How can a small helical protein grip a surface where nonpolar side chains and exposed backbone lie among both positive and negative charges? That is the problem posed by this site on bacterial imidazole glycerol phosphate synthase subunit HisH. All structures and binding outcomes here are predictions drawn from a modelled interface, not measurements.

Target sequence: MVAIIDYGLGNLGSIANMLKAIGEKSVITDCKEKIGNADRIILPGVGSFDAGMKNLNDRSLIEFLKAQAKEEKPILGICLGMQLLGRRSEEGEEKGLDLIPFDNIRFHVPEESGLKVPHMGWDVVEFQQNVPLLEGIEGMQRYYFVHSYHALCDDRKNVMMTCEYGYKFAAAVSEKNVYGVQFHPEKSHDFGLRIFENFVRRC

Starting minibinder, 82 residues: SEFERLYRELQRILEELKRVDSDEELERMRREVGEALARAYDFLFDGNESEEEWRRLARIILAVLKQLEETEARREEIRRRQ

Folding the sequences together gives this model.
Amino acid sequence: MVAIIDYGLGNLGSIANMLKAIGEKSVITDCKEKIGNADRIILPGVGSFDAGMKNLNDRSLIEFLKAQAKEEKPILGICLGMQLLGRRSEEGEEKGLDLIPFDNIRFHVPEESGLKVPHMGWDVVEFQQNVPLLEGIEGMQRYYFVHSYHALCDDRKNVMMTCEYGYKFAAAVSEKNVYGVQFHPEKSHDFGLRIFENFVRRC
Amino acid sequence: SEFERLYRELQRILEELKRVDSDEELERMRREVGEALARAYDFLFDGNESEEEWRRLARIILAVLKQLEETEARREEIRRRQ
């Protein structure tokens, strides 16, 4: 059973459908009791950093999610949900969950590159760590991205994947039982399905 | 070393950002920040840098970006008062 956190933001139906496709039950909820009874947590989201943190705070979920992480329950943050796992973002003023030691910073792509922000579309990644979320995945991996901010980690060990968009950036991060991916695995076809499979079966 | 060159460049940028007093200067500094960050990130991920070098670069990058944000806010307030 996977709890998909409903804090008013995100593409929750698509995540639930991906879990159903691999035979895993899920519940979309903001109820602490249901979340506490789940085996794993997905923290989804789209939108602004501050809206995400305020919505979690309005539901009294901030300290609850930190406690779940401390009890070693696996957590996967997706897109905005990944960014909320860090300390803060240049996008806003709120403090993040501080579950992984990173800040979110704006893209500063070189002017002569002609690249536009946000980073939008399919892009390839390089694996940087041997963690359970990535176990057994081989060959070129590509995922769907749409974001204007990206992680800057305190330590190299927290960077699971990199992607290049003007320069290399941390496309996925981890610390112990907590994982974050900047892309949308629920929009990334078979590549994304493998991420959900590993999260459910290997983490 | 390339680490030392990058670090000194980011230190210079940090100090210049504190003294920005025009919108033209701010625009130039934004470009310099972007170019320096691109080189710093490529160095971090190419590499054979130590954990200490990684940590020091990450910290100075964050300091530069925080100062850029503060400088941008100060310039915006000055414009609004005119």

Each step edits the parent sequence, meaning the best binder so far, and is compared with it.

Binder Asp42, in helix 2, only grazes target Tyr167 and Lys168. What does D42N do?

Result: The edit is predicted to be harmless, and the parent sequence stays. Asn42 hydrogen-bonds to the backbone of target Lys168, and binder Phe45 reaches target Phe169, but these contacts bring no clear advantage.

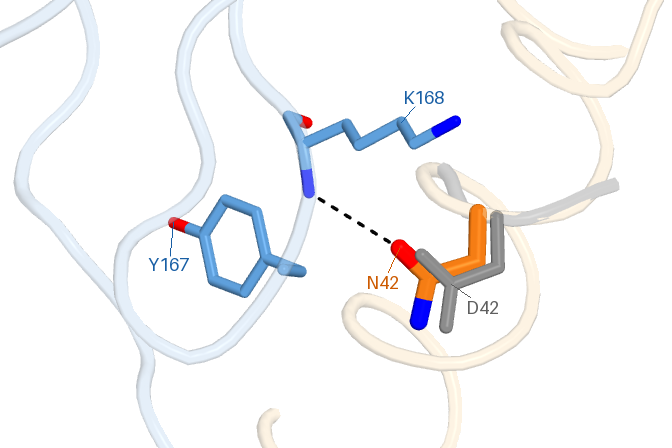
D42N beside target Tyr167 and Lys168, with the old side chain gray, the new one orange and target residues blue. These views use one predicted model apiece and draw its polar contacts as dashes; some don't hold up in repeat predictions, and the text doesn't count them.

Binder Glu49, in a loop, makes a salt bridge and a backbone hydrogen bond with target Arg156. How does E49P fare?

Result: It brings a large predicted gain and is carried forward. Pro49 keeps the backbone bond and trades the salt bridge for packing against Arg156. Binder Phe45 and Asp46 gain packing with target Phe169 and Lys168 respectively, while binder Tyr41 leaves target Leu152. Proline restricts the backbone and may hold the loop in a suitable shape.

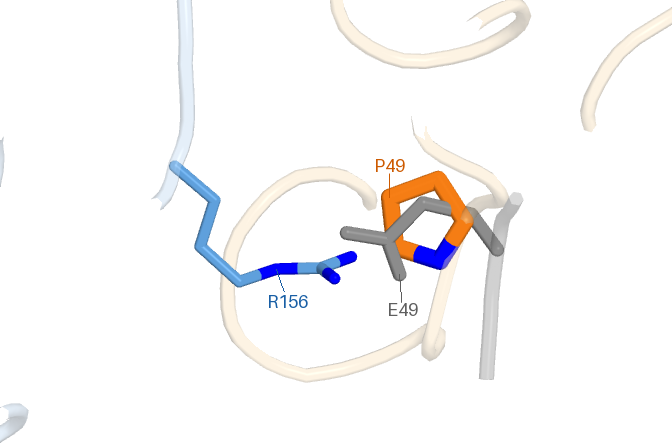
E49P with target Arg156.

Binder Asp42 still just brushes target Tyr167 and Lys168. What follows from reversing its charge with D42R?

Result: The modelled interaction is about the same, and the edit is not kept. Arg42 finds no lasting contact, but there is probably little to lose here in this parent sequence.

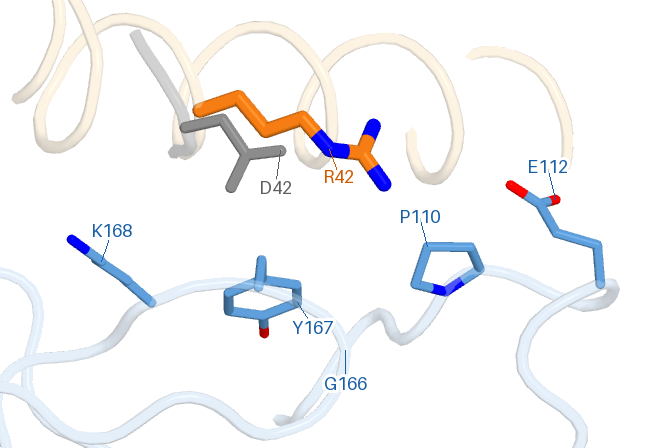
D42R near target Tyr167 and Lys168.

Binder Ala38, in helix 2, rests against target Pro110 and Tyr167. Binder Trp54, in helix 3, lies against target Asp155, Arg156 and Val159 and hydrogen-bonds to the backbone of Cys153. What happens with A38F/W54H?

Result: The predicted loss is large, and both edits are dropped. The binder cannot be placed reliably, so there are no new contacts to interpret. Crowding by phenylalanine and removal of the broad tryptophan ring are both plausible causes, which this step cannot separate.

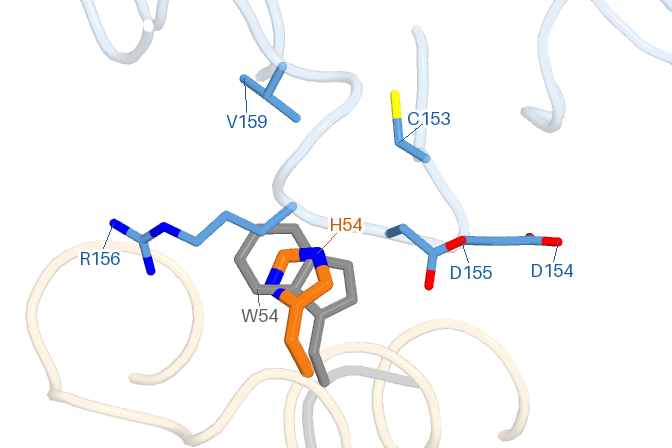
W54H with target Cys153, Asp155, Arg156 and Val159.

Binder Ile61, in helix 3, touches target Leu152. What is the effect of I61P?

Result: The modelled interaction gets much weaker, so Ile61 stays. Pro61 has no stable contact with the target, and binder Tyr41 loses target His150. Proline lacks the backbone NH that helical hydrogen bonding needs, so it probably distorts the helix as well as removing a nonpolar contact.

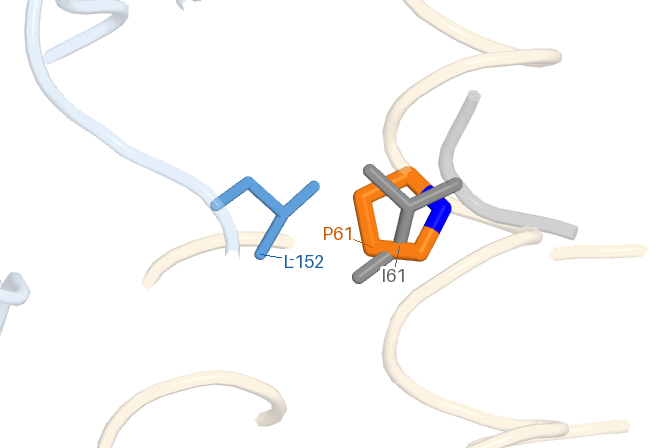
I61P beside target Leu152.

Binder Gly34, in helix 2, scarcely reaches target His108. How does G34A compare?

Result: The edit is predicted to be helpful and joins the parent sequence. Ala34 packs against His108. Its methyl group likely fills a small gap, and alanine also favors a helix more than glycine does.

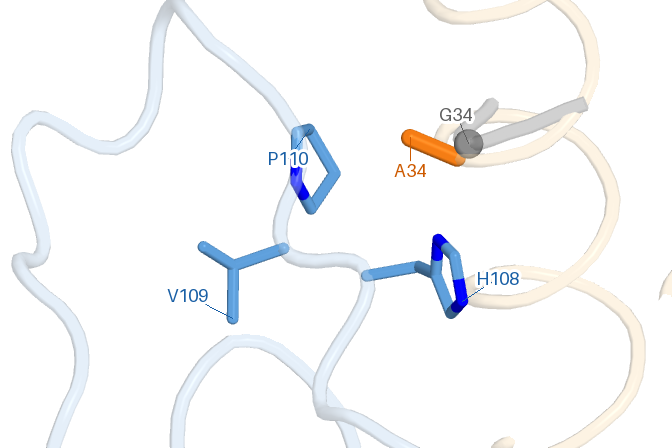
G34A with target His108, Val109 and Pro110.

In helix 2, binder Glu35 sits near the similarly charged target Glu112, and binder Tyr41 contacts target Ile105, His150 and Tyr167. What comes of E35R/Y41Q?

Result: The modelled interaction gets much stronger, and both edits are kept. Arg35 lies against Glu112 and forms a salt bridge with it. Gln41 retains the Tyr167 contact and hydrogen-bonds to the backbone of target Lys168, while binder Leu37 gains target Ile105 and Tyr167. Relief of charge repulsion and a closer fit of helix 2 may both contribute, but neither edit is tested alone.

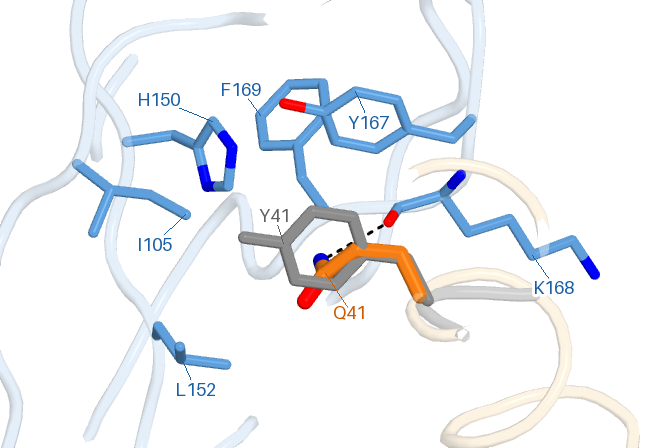
Y41Q among target Ile105, His150, Tyr167 and Lys168.

Binder Asp42 now packs against target Tyr167 and hydrogen-bonds to the backbone of Lys168. What does D42N do in this setting?

Result: No clear change is predicted, and Asp42 remains. Asn42 makes both contacts, although binder Arg35 loses its packing with target Glu112. A short polar side chain seems sufficient, with or without a charge.

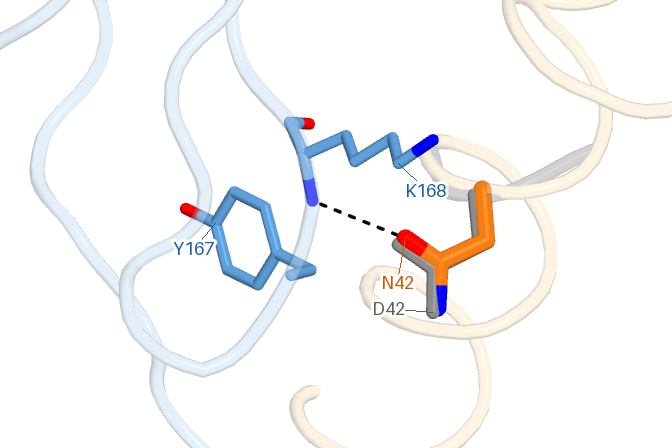
D42N next to target Tyr167 and Lys168.

Binder Arg35 leans on target Glu112 and pairs with its charge. How does R35N fare?

Result: It is predicted to be harmless but is not adopted. Asn35 gives up the salt bridge and only skims target Pro110, which suggests that the bridge itself contributes little.

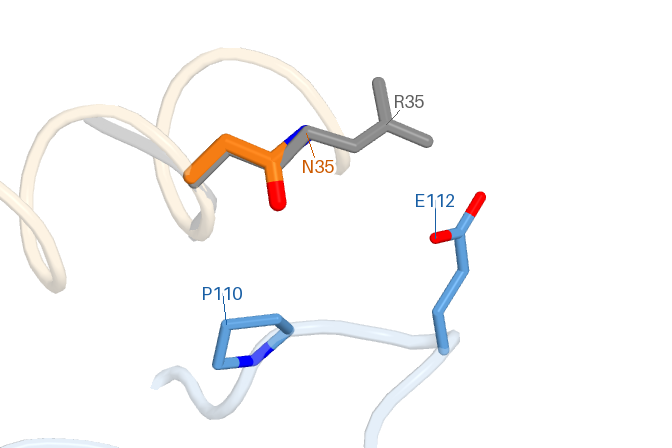
R35N with target Pro110 and Glu112.

Binder Gln41 touches target Tyr167 and hydrogen-bonds to the backbone of Lys168. What follows from Q41H?

Result: The modelled interaction holds about level, and Gln41 stays. His41 packs against target His150 and Tyr167 without the backbone bond, and binder Leu37 loses target Ile105 and Tyr167. The ring's packing may offset what is given up.

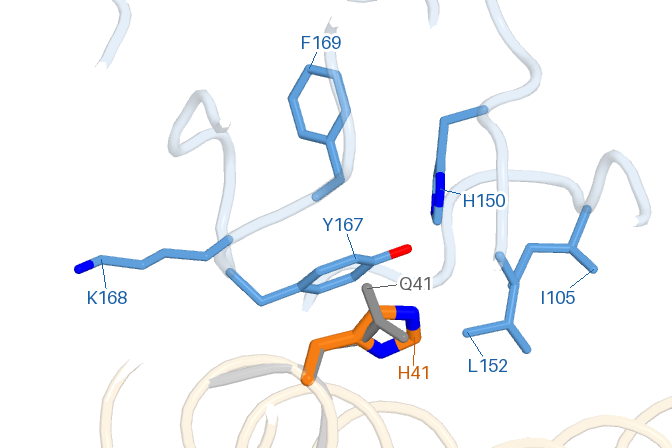
Q41H among target His150, Tyr167 and Lys168.

Binder Asp42 engages target Tyr167 and the backbone of Lys168. What happens with D42V?

Result: A large predicted loss rules the edit out. Val42 holds no steady contact, and binder Arg35 stops packing against target Glu112. Valine's side chain cannot hydrogen-bond, and its branching near the backbone suits helices poorly. Arginine also lacked contacts here, but it was tried before Asp42 had this bond to lose.

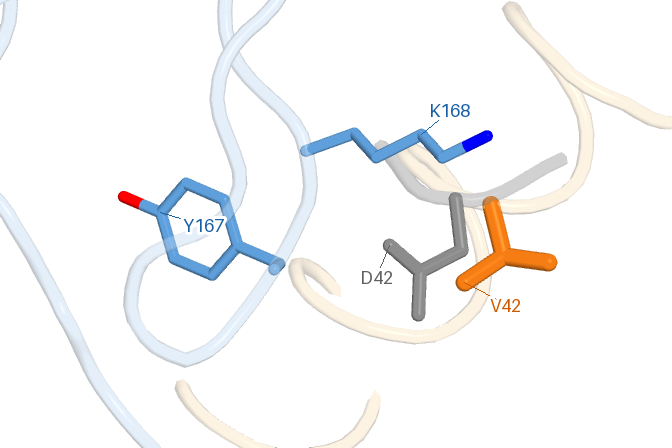
D42V beside target Tyr167 and Lys168.

Binder Arg35 has its salt bridge and packing with target Glu112. What is the effect of R35L?

Result: Neither gain nor loss is predicted, so Arg35 remains. Leu35 settles against target Pro110 instead. Since positive, polar and nonpolar residues all fare alike, any benefit from replacing the original glutamate probably comes from removing its negative charge.

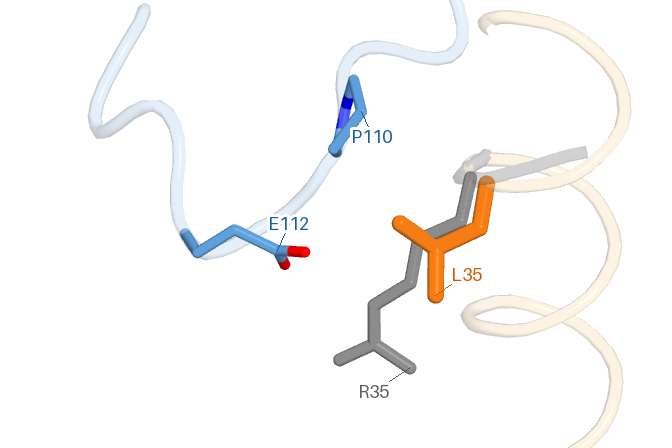
R35L with target Pro110 and Glu112.

Binder Asp42 sits against target Tyr167, bonded to the Lys168 backbone. How does D42L compare?

Result: The edit is predicted to be harmful and is discarded. Leu42 finds no lasting partner, and binder Arg35, Leu37 and Ala58 lose packing with target Glu112, Ile105 and Leu152 respectively. Leucine suits helices, so the missing polar contact is the likelier cause shared with valine.

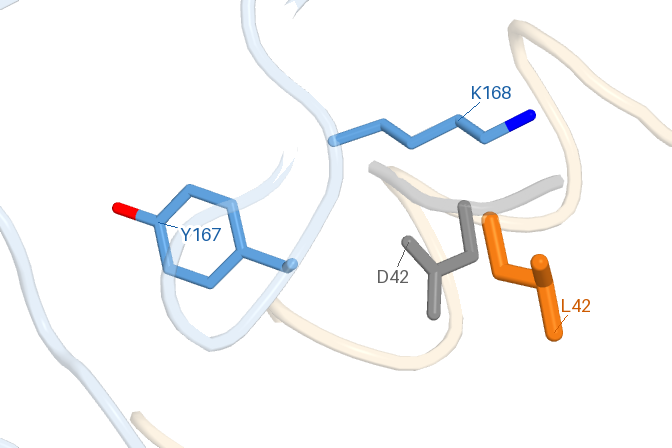
D42L near target Tyr167 and Lys168.

Binder Leu62, in helix 3, contacts target Asp103 and Leu152. What does L62I do?

Result: The swap is predicted to be neutral, leaving the parent sequence as it is. Ile62 keeps both contacts, though binder Arg35 loses packing with target Glu112. Either nonpolar shape appears to fit.

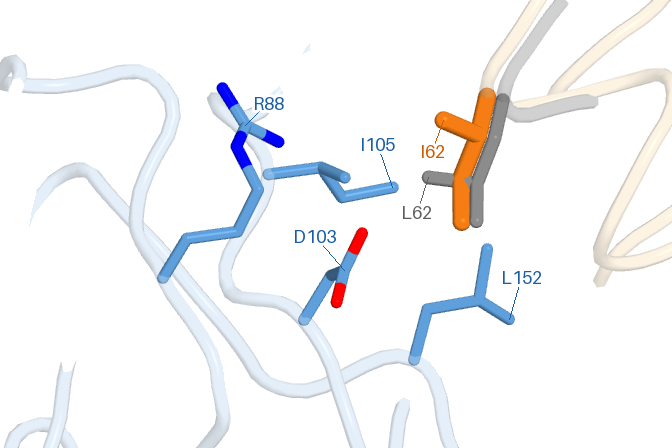
L62I with target Asp103 and Leu152.

Binder Trp54 covers target Asp155, Arg156 and Val159 and hydrogen-bonds to the Cys153 backbone. What comes of W54R?

Result: The modelled interaction gets far weaker, and Trp54 is retained. Arg54 touches only Arg156, bringing positive charges together. Binder Phe45 gains a backbone hydrogen bond to that target arginine, while binder Leu37 loses target Ile105. Repulsion, along with loss of the ring's packing and hydrogen bond, likely explains the outcome.

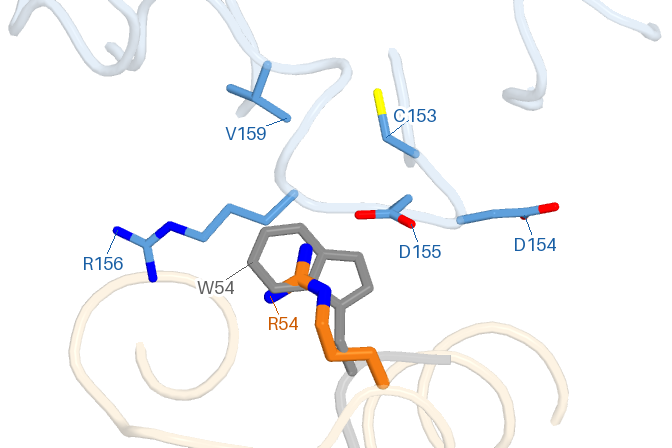
W54R among target Cys153, Asp155, Arg156 and Val159.

Binder Phe45, in helix 2, nestles among target Val159, Thr162, Lys168 and Phe169, while binder Ile61 meets target Leu152. How does F45E/I61L fare?

Result: The pair gives a predicted loss and is not kept. Leu61 still meets Leu152, but Glu45 loses Val159 and Phe169. Binder Asp46 comes near the like charge of target Glu126, and binder Arg35, Leu37 and Leu65 shed some packing. Placing a charge on a nonpolar patch is the likelier cause, though neither edit is isolated.

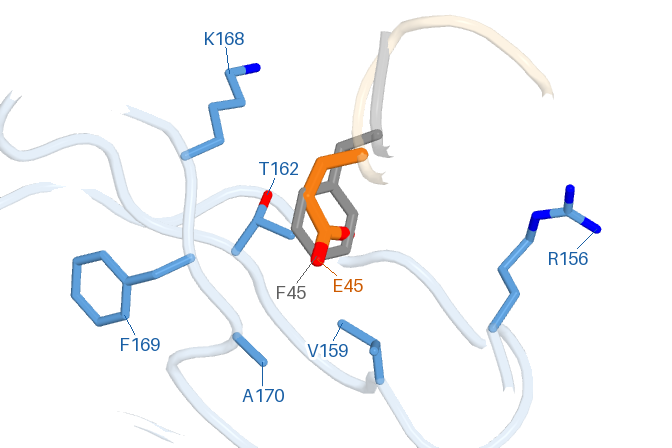
F45E with target Val159, Thr162, Lys168 and Phe169.

Binder Ala38 fits against target Pro110 and Tyr167, while binder Gly47, in a loop, has no regular target partner. What happens with A38L/G47Q?

Result: The modelled interaction gets weaker, and the parent sequence stands. Leu38 touches the same residues, and Gln47 gains no partner. Binder Glu69 gains a salt bridge with target Arg88, but binder Leu44 loses its backbone bond to target Arg156, and binder Arg35 and Leu65 lose some packing. The bulkier leucine may shift the helix, or the loop may need glycine's flexibility. The contacts do not settle which.

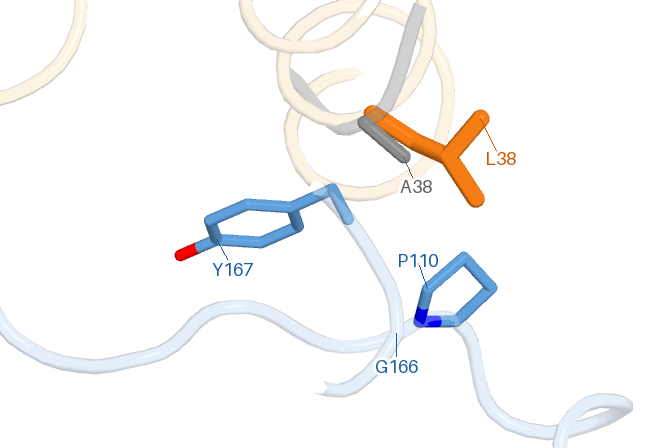
A38L beside target Pro110, Gly166 and Tyr167.

The best design overall carries G34A/E35R/Y41Q/E49P, a large predicted gain over the start, with a confidently modelled interface.

Final sequence: SEFERLYRELQRILEELKRVDSDEELERMRREVARALARAQDFLFDGNPSEEEWRRLARIILAVLKQLEETEARREEIRRRQ

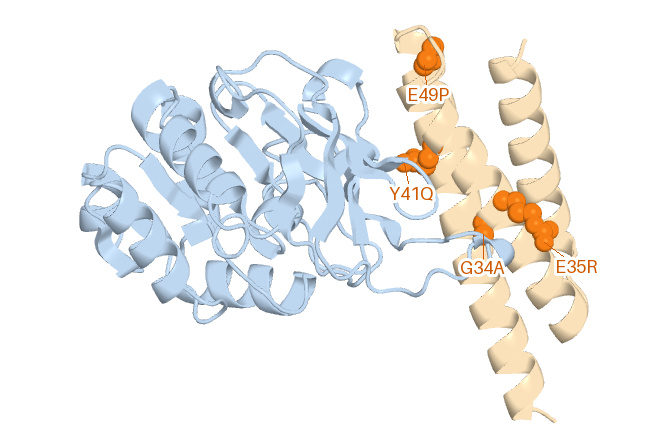
The whole final complex, with the target pale blue, the binder pale orange and side chains that differ from the start as orange spheres.

Against this target, the predictions favor nonpolar packing supported by hydrogen bonds to the target's backbone. On binder helix 3, that means tryptophan at 54, spanning target Asp155, Arg156 and Val159 and bonding to Cys153, with aliphatic residues at binder positions 61 and 62 over target Leu152. On binder helix 2, they favor alanine at 34 against target His108, and aspartate or asparagine at 42 to reach the backbone of target Lys168. Glutamine and histidine serve about equally at binder position 41. Binder Phe45 and Ala38 also look worth keeping, although that evidence comes from paired edits. Proline is favored at binder loop position 49, perhaps for its effect on shape, since it is not among the final design's steady contacts.

The predictions argue against proline within the helix at binder position 61, nonpolar replacements at 42, and arginine at 54 beside target Arg156. Binder position 35 accepts varied side chains, but a negative charge there, facing target Glu112, is probably best avoided.